# Fitting a two-helix minibinder to a bacterial AIG2-like domain

The surface this binder covers mixes charge with nonpolar patches: an acidic loop, a helix displaying histidine, lysine and leucine, and short neighbouring segments with further carboxylates. It belongs to a bacterial gamma-glutamylcyclotransferase AIG2-like domain-containing protein. Every structure and effect described here is computed, and none comes from a binding measurement.

Target sequence: MQELLFSYGTLQKGKVQQELFGRPLRGMPDTLKGYALSTIEIKDASVLEKSEQPYHLIAVPSSDRAMAIEGTVYTITTDELHKADLYETEDYKRVKVTLLSGKEAWVYVAV

The binder has 73 residues, forming two helices joined by a loop. Starting sequence: SLRRQIREYQELLEYAQRFLAKKQRLARQAEERGIPLTPALAQHAQDRIEYYQSNIRLAERKIREKKAELAAQ

A model of the two together, with the target as the first chain:
């Protein structure tokens, strides 16, 4: 069974694809409307013991309809989607969206 | 303050417990469904589990220490 996954981050990198799926992915450019890129603070013990706070880029819903995120949509299997869930940090949740192209795809966004 | 520090470690504990449970569930589901993982992904998944287990142990120790400090004031 096939799924569509939209990535705006590290899943677009061939090395990550190889490590995660065991194969490179072929994708097509697409756009996620209604979201803006932001940063998210990582909660972990090293942050509490040190003054440094690491941040990651993450898609956040926006009421401004002009806001959009460029990325790549990939066709993957249901098993590969589960592998992606195993890979992603727990700061993300996976939601189904309609991309600018009209394709329905999964995307990882802020929890 | 000690109370603020206790609250921050309690938040870390709850966060780490929640995400440990999620990662363990995902790993069990992959096994139950026969999903083959690359060696890199399998190691990554195990590393994340161990990371949250370590955070839980640290948070529990710090909460215990800070509460004892607070009680001694």
């Amino acid at each position: 069974m096939q799924e569509l996954l939209f990535s705006y981050g590290t899943l677009q990198k061939g090395k990550v694809q190889q490590e995660l799926f065991g194969r490179p992915l072929r994708g097509m450019p697409d756009t996620l409307k209604g979201y803006a890129l932001s940063t998210i603070e990582i909660k972990d013990a090293s942050v509490l013991e040190k003054s440094e706070q690491p941040y990651h880029l993450i898609a956040v819903p926006s009421s401004d309809r002009a806001m959009a995120i460029e990325g790549t949509v990939y066709t993957i299997t249901t098993d590969e989607l589960h592998k992606a869930d195993l890979y992603e940090t727990e700061d993300y949740k996976r939601v189904k969206v309609t991309l600018l192209s009209g394709k329905e795809a999964w995307v990882y966004v802020a929890v | 303050s000690l109370r603020r520090q206790i609250r921050e470690y309690q938040e870390l504990l709850e966060y780490a417990q929640r995400f440990l449970a999620k990662k363990q569930r995902l790993a069990r589901q992959a096994e139950e469904r026969g999903i083959p993982l690359t060696p890199a992904l399998a190691q990554h998944a195990q590393d994340r589990i161990e990371y949250y287990q370590s955070n839980i142990r640290l948070a529990e120790r710090k909460i215990r220490e800070k509460k004892a400090e607070l009680a001694a004031q």

Each variant changes the binder and is compared with the working design, the best one up to that point.

## The binder's second helix

What does Y51R do, midway along the second helix?

Prediction: computed binding goes up. Tyr51 lies against the target's Asp44 and hydrogen-bonds to it, whereas Arg51 forms a salt bridge there. A positive charge probably suits this carboxylate better than a neutral hydroxyl does. The change enters the working design.

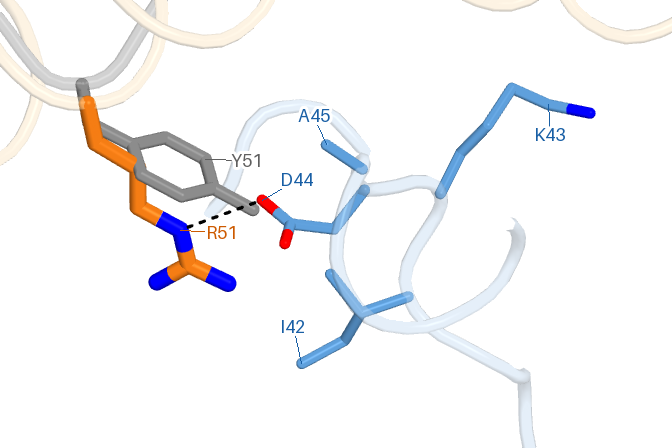
Y51R beside the target's Lys43, Asp44 and Ala45, with the old side chain gray, the new one orange and target residues blue. Dashes in these pictures mark polar contacts in a single prediction; the text counts only contacts that most of the models share.

How does A45V, earlier in that helix, compare?

Prediction: it is expected to help. Both alanine and valine touch the target's Leu86, but valine's extra methyl groups may fill the space more snugly. Elsewhere, the binder's Asn55 gains a hydrogen bond to the backbone of target Ala45, while its Tyr15 loses one to target Asp91. Val45 is carried forward.

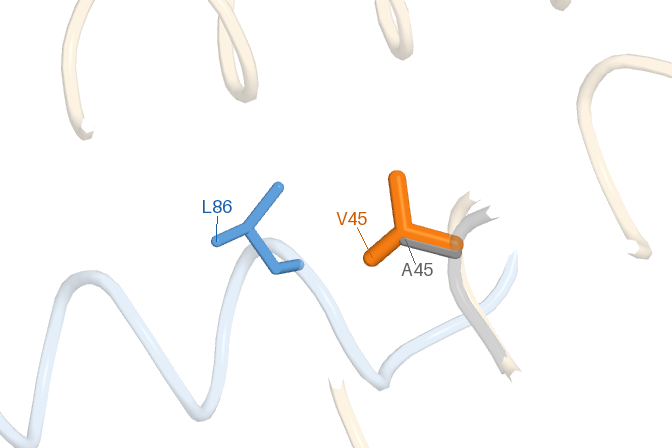
A45V next to the target's Leu86.

## Along the target's acidic loop

What follows from K23N in the first helix?

Prediction: computed binding falls sharply. Lys23 hydrogen-bonds to the target backbone at Leu86 and Glu88 and forms a salt bridge with Glu90. Asn23 trades all this for a hydrogen bond to target Thr89. It likely lacks the reach and charge that these oxygens favor, and lysine stays.

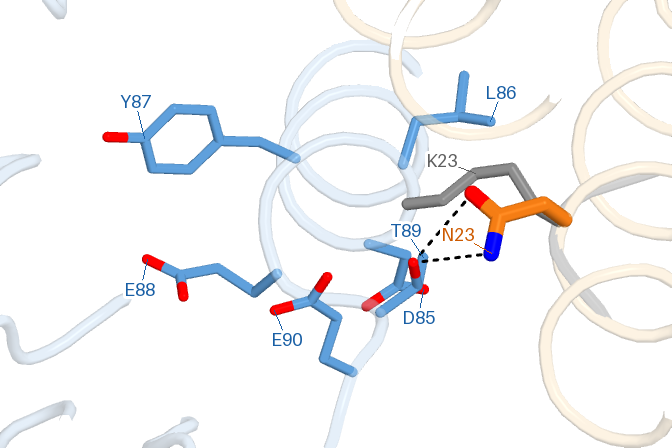
K23N beside the target's stretch from Asp85 to Glu90.

What about K23N+R33K+H44D+Y52N, spread over both helices?

Prediction: the set is expected to hurt badly, and the model cannot place the binder reliably. Besides Lys23, it replaces Arg33, which pairs with target Asp79, and His44 and Tyr52, which hydrogen-bond to target Tyr87 and Glu90 respectively. K23N is damaging alone, so the other changes cannot be judged. None is kept.

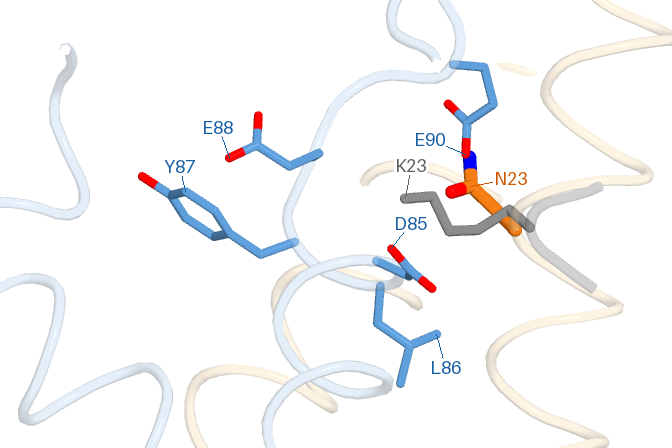
K23N near the target's Leu86, Glu88 and Glu90, with the variant laid onto the earlier design's pose.

Where does Y15L+F19L+P36E+S54R lead, with changes in both helices and the loop?

Prediction: computed binding rises. Leu15 keeps the tyrosine's contact with target Lys43 and adds Asp91, while Leu19 meets Asp91 in place of Lys43 and Glu90. The binder's Arg18 gains a salt bridge with Asp91, and its Lys22 reaches the backbone of target Tyr92. Smaller side chains may let the helix settle differently against this loop.

Glu36 preserves proline's backbone hydrogen bond to target Lys83, and neither serine nor arginine at 54 makes lasting contact. All four changes join the working design, though this variant cannot apportion the credit.

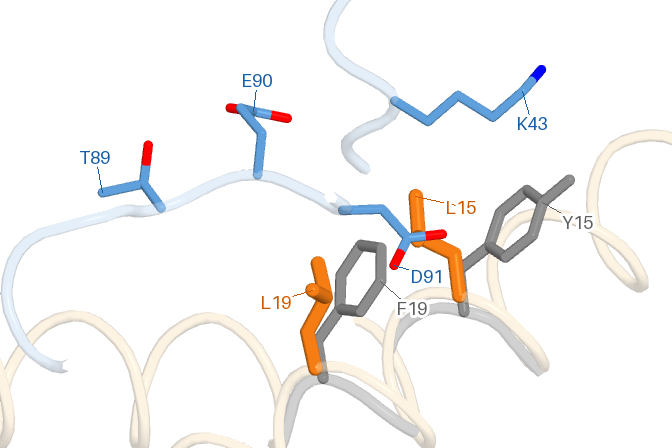
F19L and Y15L facing the target's Lys43, Thr89, Glu90 and Asp91.

## The binder's loop and its approaches

How does E36Y+L37Y+T38S+A40N fare, in and just after the loop?

Prediction: computed binding drops steeply. Binder positions 36 and 38 retain their hydrogen bonds to target Lys83 and Glu19, and Tyr37 adds Lys83 to its Leu86 contact. Asn40 only grazes target Glu19, and the binder's Leu26 loses its packing against His82. These modest shifts do not explain so large a drop, and the set is discarded.

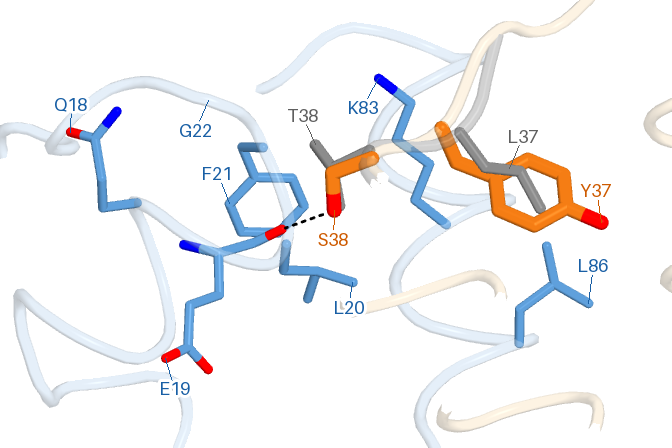
T38S and L37Y near the target's Glu19, Leu20, Lys83 and Leu86.

What happens with L26Y, late in the first helix?

Prediction: it is expected to hurt. Like leucine, Tyr26 rests against the target's His82, Asp85 and Leu86 and keeps a backbone hydrogen bond to His82. Farther off, binder Leu15 loses touch with target Asp91. The ring may nudge the helix, but the local contacts offer no clear reason. Leucine remains.

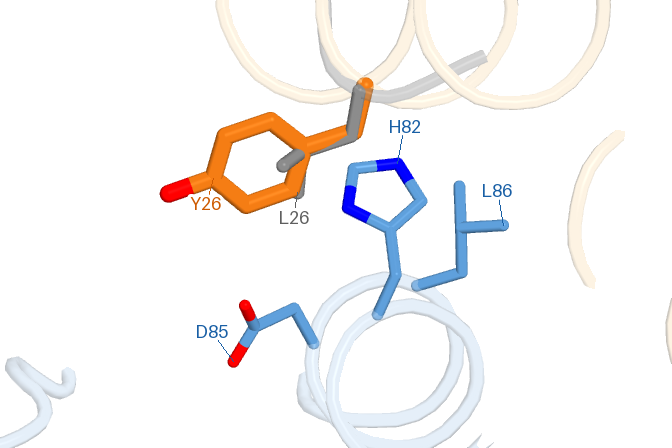
L26Y against the target's His82, Asp85 and Leu86.

And A30F, one turn farther on?

Prediction: computed binding goes down a long way, with no dependable placement of the binder. Ala30 just brushes the target's His82 and Leu86. A residue with so little contact can still occupy a tight space, and a phenyl ring probably does not fit here. Alanine is retained.

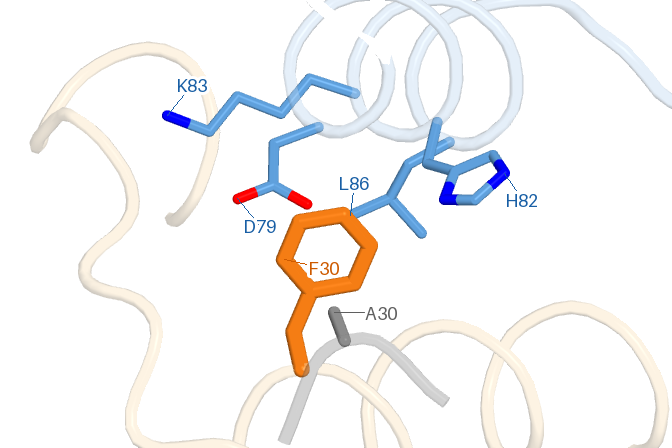
A30F beside the target's Asp79, His82, Lys83 and Leu86.

## Opposite ends of the interface

What is the effect of N55L in the second helix?

Prediction: a large loss in computed binding. Asn55 hydrogen-bonds to the target's Asp44 and the backbone of Ala45. Leucine touches target Asp44 and Leu48 but cannot form such bonds, and binder Leu12 and Leu15 also lose contacts. Nonpolar packing seems a poor substitute for the amide, so asparagine stays.

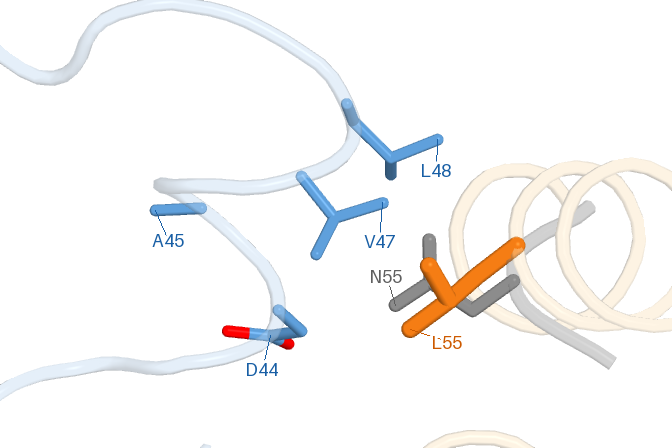
N55L near the target's Asp44, Ala45, Val47 and Leu48.

How does the loop change I35K turn out?

Prediction: it is expected to hurt severely, and the modelled complex becomes uncertain. Ile35 nestles among the target's Asp79, His82 and Lys83. Although lysine might seem a partner for Asp79, it gives up a branched nonpolar shape and would bring positive charge near Lys83, and either could matter. The change is set aside.

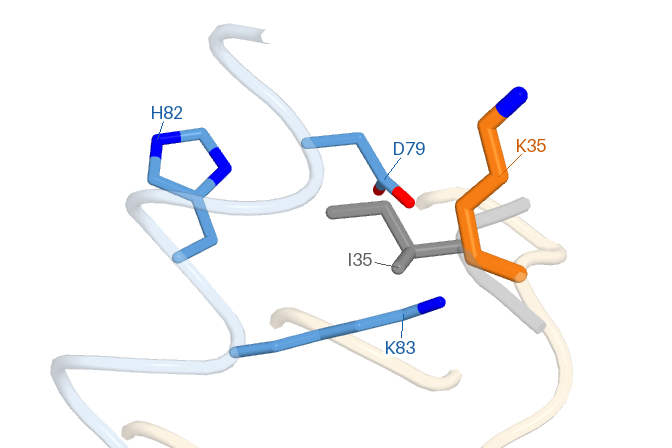
I35K among the target's Asp79, His82 and Lys83.

What if L19F restores the starting residue in the first helix?

Prediction: computed binding goes down. Phe19 contacts target Glu90 instead of Asp91, and binder Lys22, Lys23 and Tyr52 also engage Glu90. Meanwhile, binder Leu15 loses Asp91 and Arg18 loses its salt bridge there. This isolated reversal supports leucine, perhaps because it permits the arrangement around Asp91. Leu19 is kept.

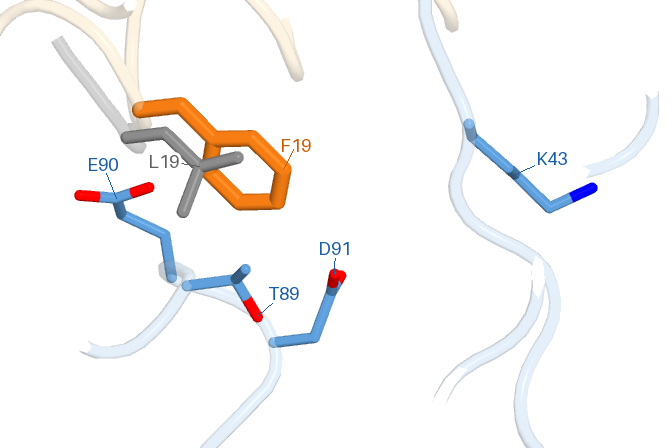
L19F facing the target's Lys43, Thr89, Glu90 and Asp91.

What does K22R do, a turn along that helix?

Prediction: computed binding is essentially unchanged. The hydrogen bond from position 22 moves from the target backbone at Tyr92 to that at Glu90, and binder Asn55 loses its bond to target Ala45. Either long, basic side chain apparently finds a partner in this loop. The working design keeps lysine.

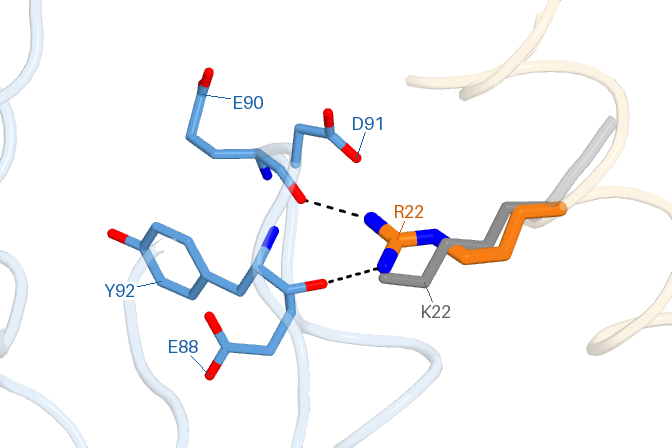
K22R near the target's Glu88, Glu90, Asp91 and Tyr92.

Back in the loop, what comes of I35T?

Prediction: computed binding declines heavily. Thr35 keeps contact with target Lys83 but not Asp79 or His82, and binder Leu26 also comes away from His82. Threonine is branched like isoleucine, yet smaller and more polar. Together with the lysine variant, this suggests a need for nonpolar bulk, and Ile35 remains.

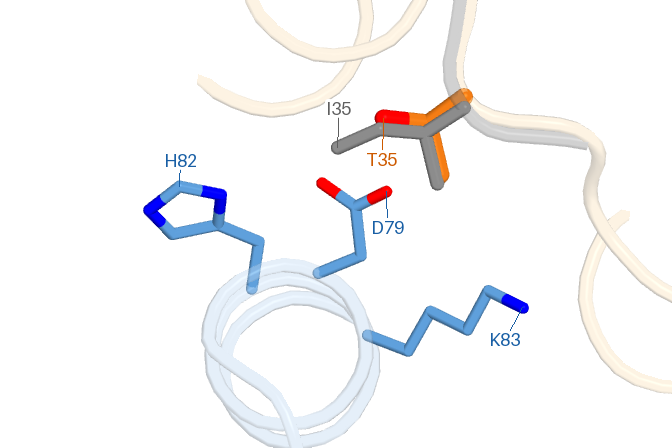
I35T beside the target's Asp79, His82 and Lys83.

How does L15H perform in the first helix?

Prediction: it is expected neither to help nor to hurt. His15 lies against the target's Lys43 and Asp91, as leucine does, and adds a hydrogen bond to Asp91. That bond may only repay the cost of stripping water from the polar groups. Leucine is not replaced.

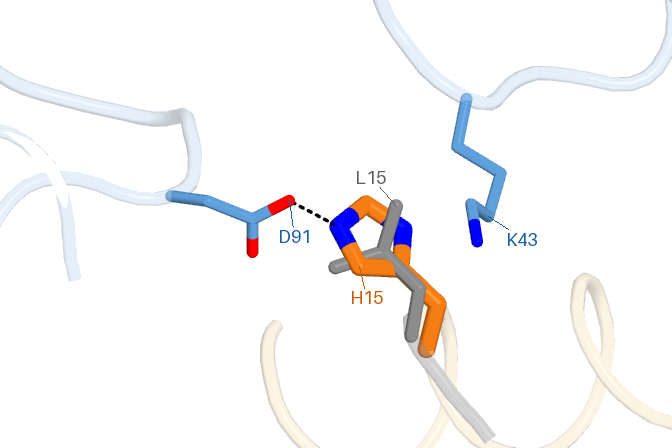
L15H between the target's Lys43 and Asp91.

## Across both helices

What results from L12E+L41Q+V45T+R51Y?

Prediction: computed binding falls a great deal. Leu12 touches target Lys43, Asp44, Ala45 and Leu48, whereas Glu12 holds no lasting contact. Gln41 gains a hydrogen bond to the backbone of target Lys83 but leaves Leu86 and Tyr87. Thr45 still meets target Leu86, and Tyr51 gives up the salt bridge with Asp44. Lost nonpolar packing and charge pairing plausibly share the blame, and the set is dropped.

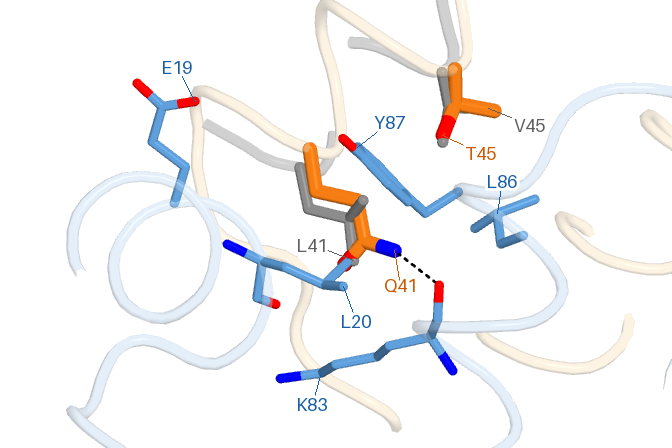
L41Q and V45T near the target's Leu20, Lys83, Leu86 and Tyr87.

What about A40K, at the start of the second helix?

Prediction: computed binding holds about level. Alanine and lysine both touch the target's Glu19, and no salt bridge appears. Opposite charges evidently need more than proximity to pair, and this lysine may point toward water. Ala40 stays.

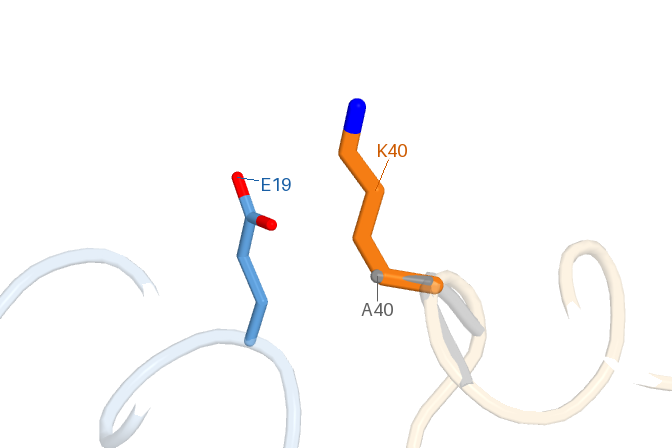
A40K next to the target's Glu19.

Where does Y9N+Q29T+H44Y+Y52L leave the design?

Prediction: the combination is expected to hurt. Asn9 lacks the tyrosine's contact with target Leu48 and hydrogen bond to Glu49. Leu52 loses the hydrogen bond to the backbone of target Thr89 and only skims Glu90. Thr29 and Tyr44 preserve contacts with target His82 and Tyr87, but binder Arg18 loses its salt bridge. Removing the tyrosines is a plausible cause, though neither is tested alone. Nothing is carried forward.

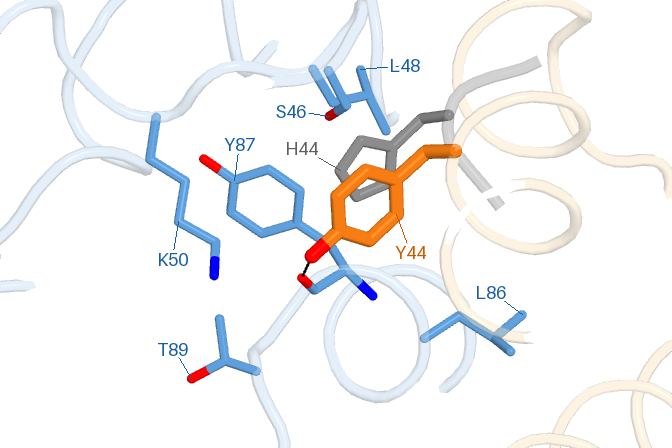
H44Y near the target's Leu86, Tyr87 and Thr89.

What does E11D do, early in the first helix?

Prediction: computed binding hardly moves. Glu11 makes only glancing contact with the target's Lys43, and the shorter aspartate makes none that persists. There seems to be little to lose at this edge, and glutamate is retained.

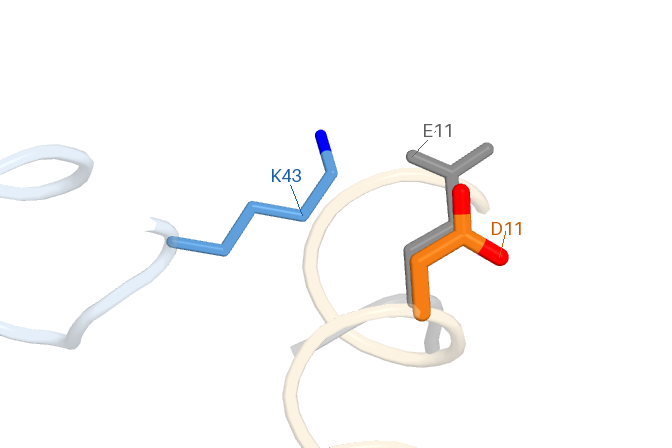
E11D near the target's Lys43.

How does N55A fare in the second helix?

Prediction: it is expected to hurt greatly. Alanine loses the hydrogen bonds to the target's Asp44 and Ala45 and makes no lasting contact, while binder Leu58 shifts from target Ala45 to Leu48. Since small alanine and larger leucine both fare poorly, the missing amide is a likelier cause than size. Asn55 stays.

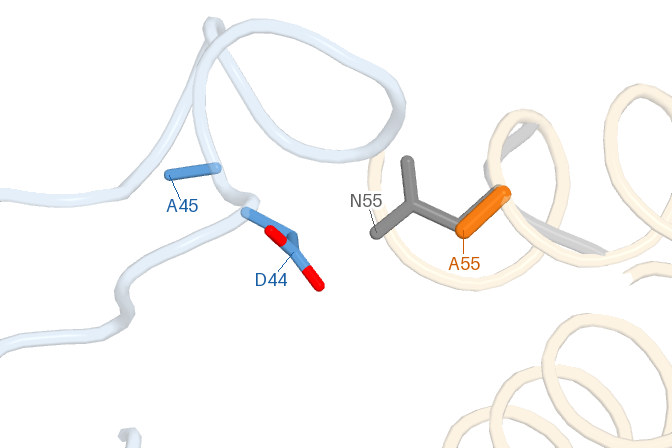
N55A beside the target's Asp44 and Ala45.

## The whole interface

The best design overall carries Y15L+F19L+P36E+A45V+Y51R+S54R. Its computed binding is far above that of the starting design, and its interface is modelled with confidence.

Final sequence: SLRRQIREYQELLELAQRLLAKKQRLARQAEERGIELTPALAQHVQDRIERYQRNIRLAERKIREKKAELAAQ

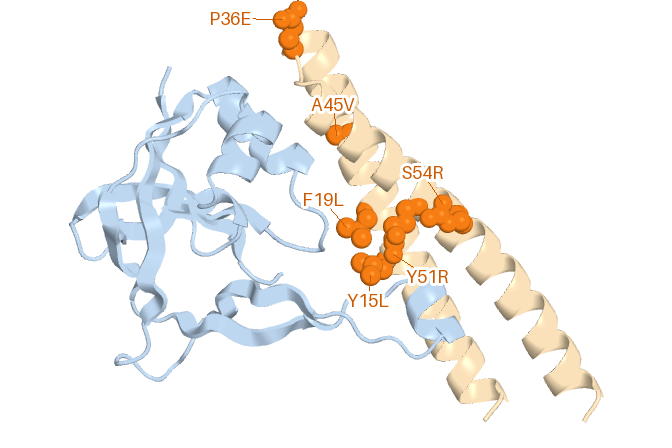
The final complex, with the target pale blue, the binder pale orange and side chains that differ from the start as orange spheres.

At the target's Asp44 and Ala45, the predictions favor a binder with arginine at 51 for charge pairing and asparagine at 55 for hydrogen bonding. Along the acidic loop, they favor a long, basic Lys23 that reaches the backbone, and leucine over phenylalanine at 19, with Arg18 free to pair with target Asp91.

Against the target helix bearing His82, Lys83 and Leu86, they favor nonpolar side chains of fitting size: isoleucine at 35, leucine at 26, valine at 45 and a small alanine at 30. Binder Leu12, Leu41, Tyr9, Tyr52, Arg33 and His44 also carry contacts, but are tested only in combinations. Positions 11, 15, 22 and 40 tolerate the single changes tried.

The predictions argue against aromatic rings at binder positions 19, 26 and 30, polar or charged replacements at 35, a short neutral residue at 23, and the loss of hydrogen bonding at 55.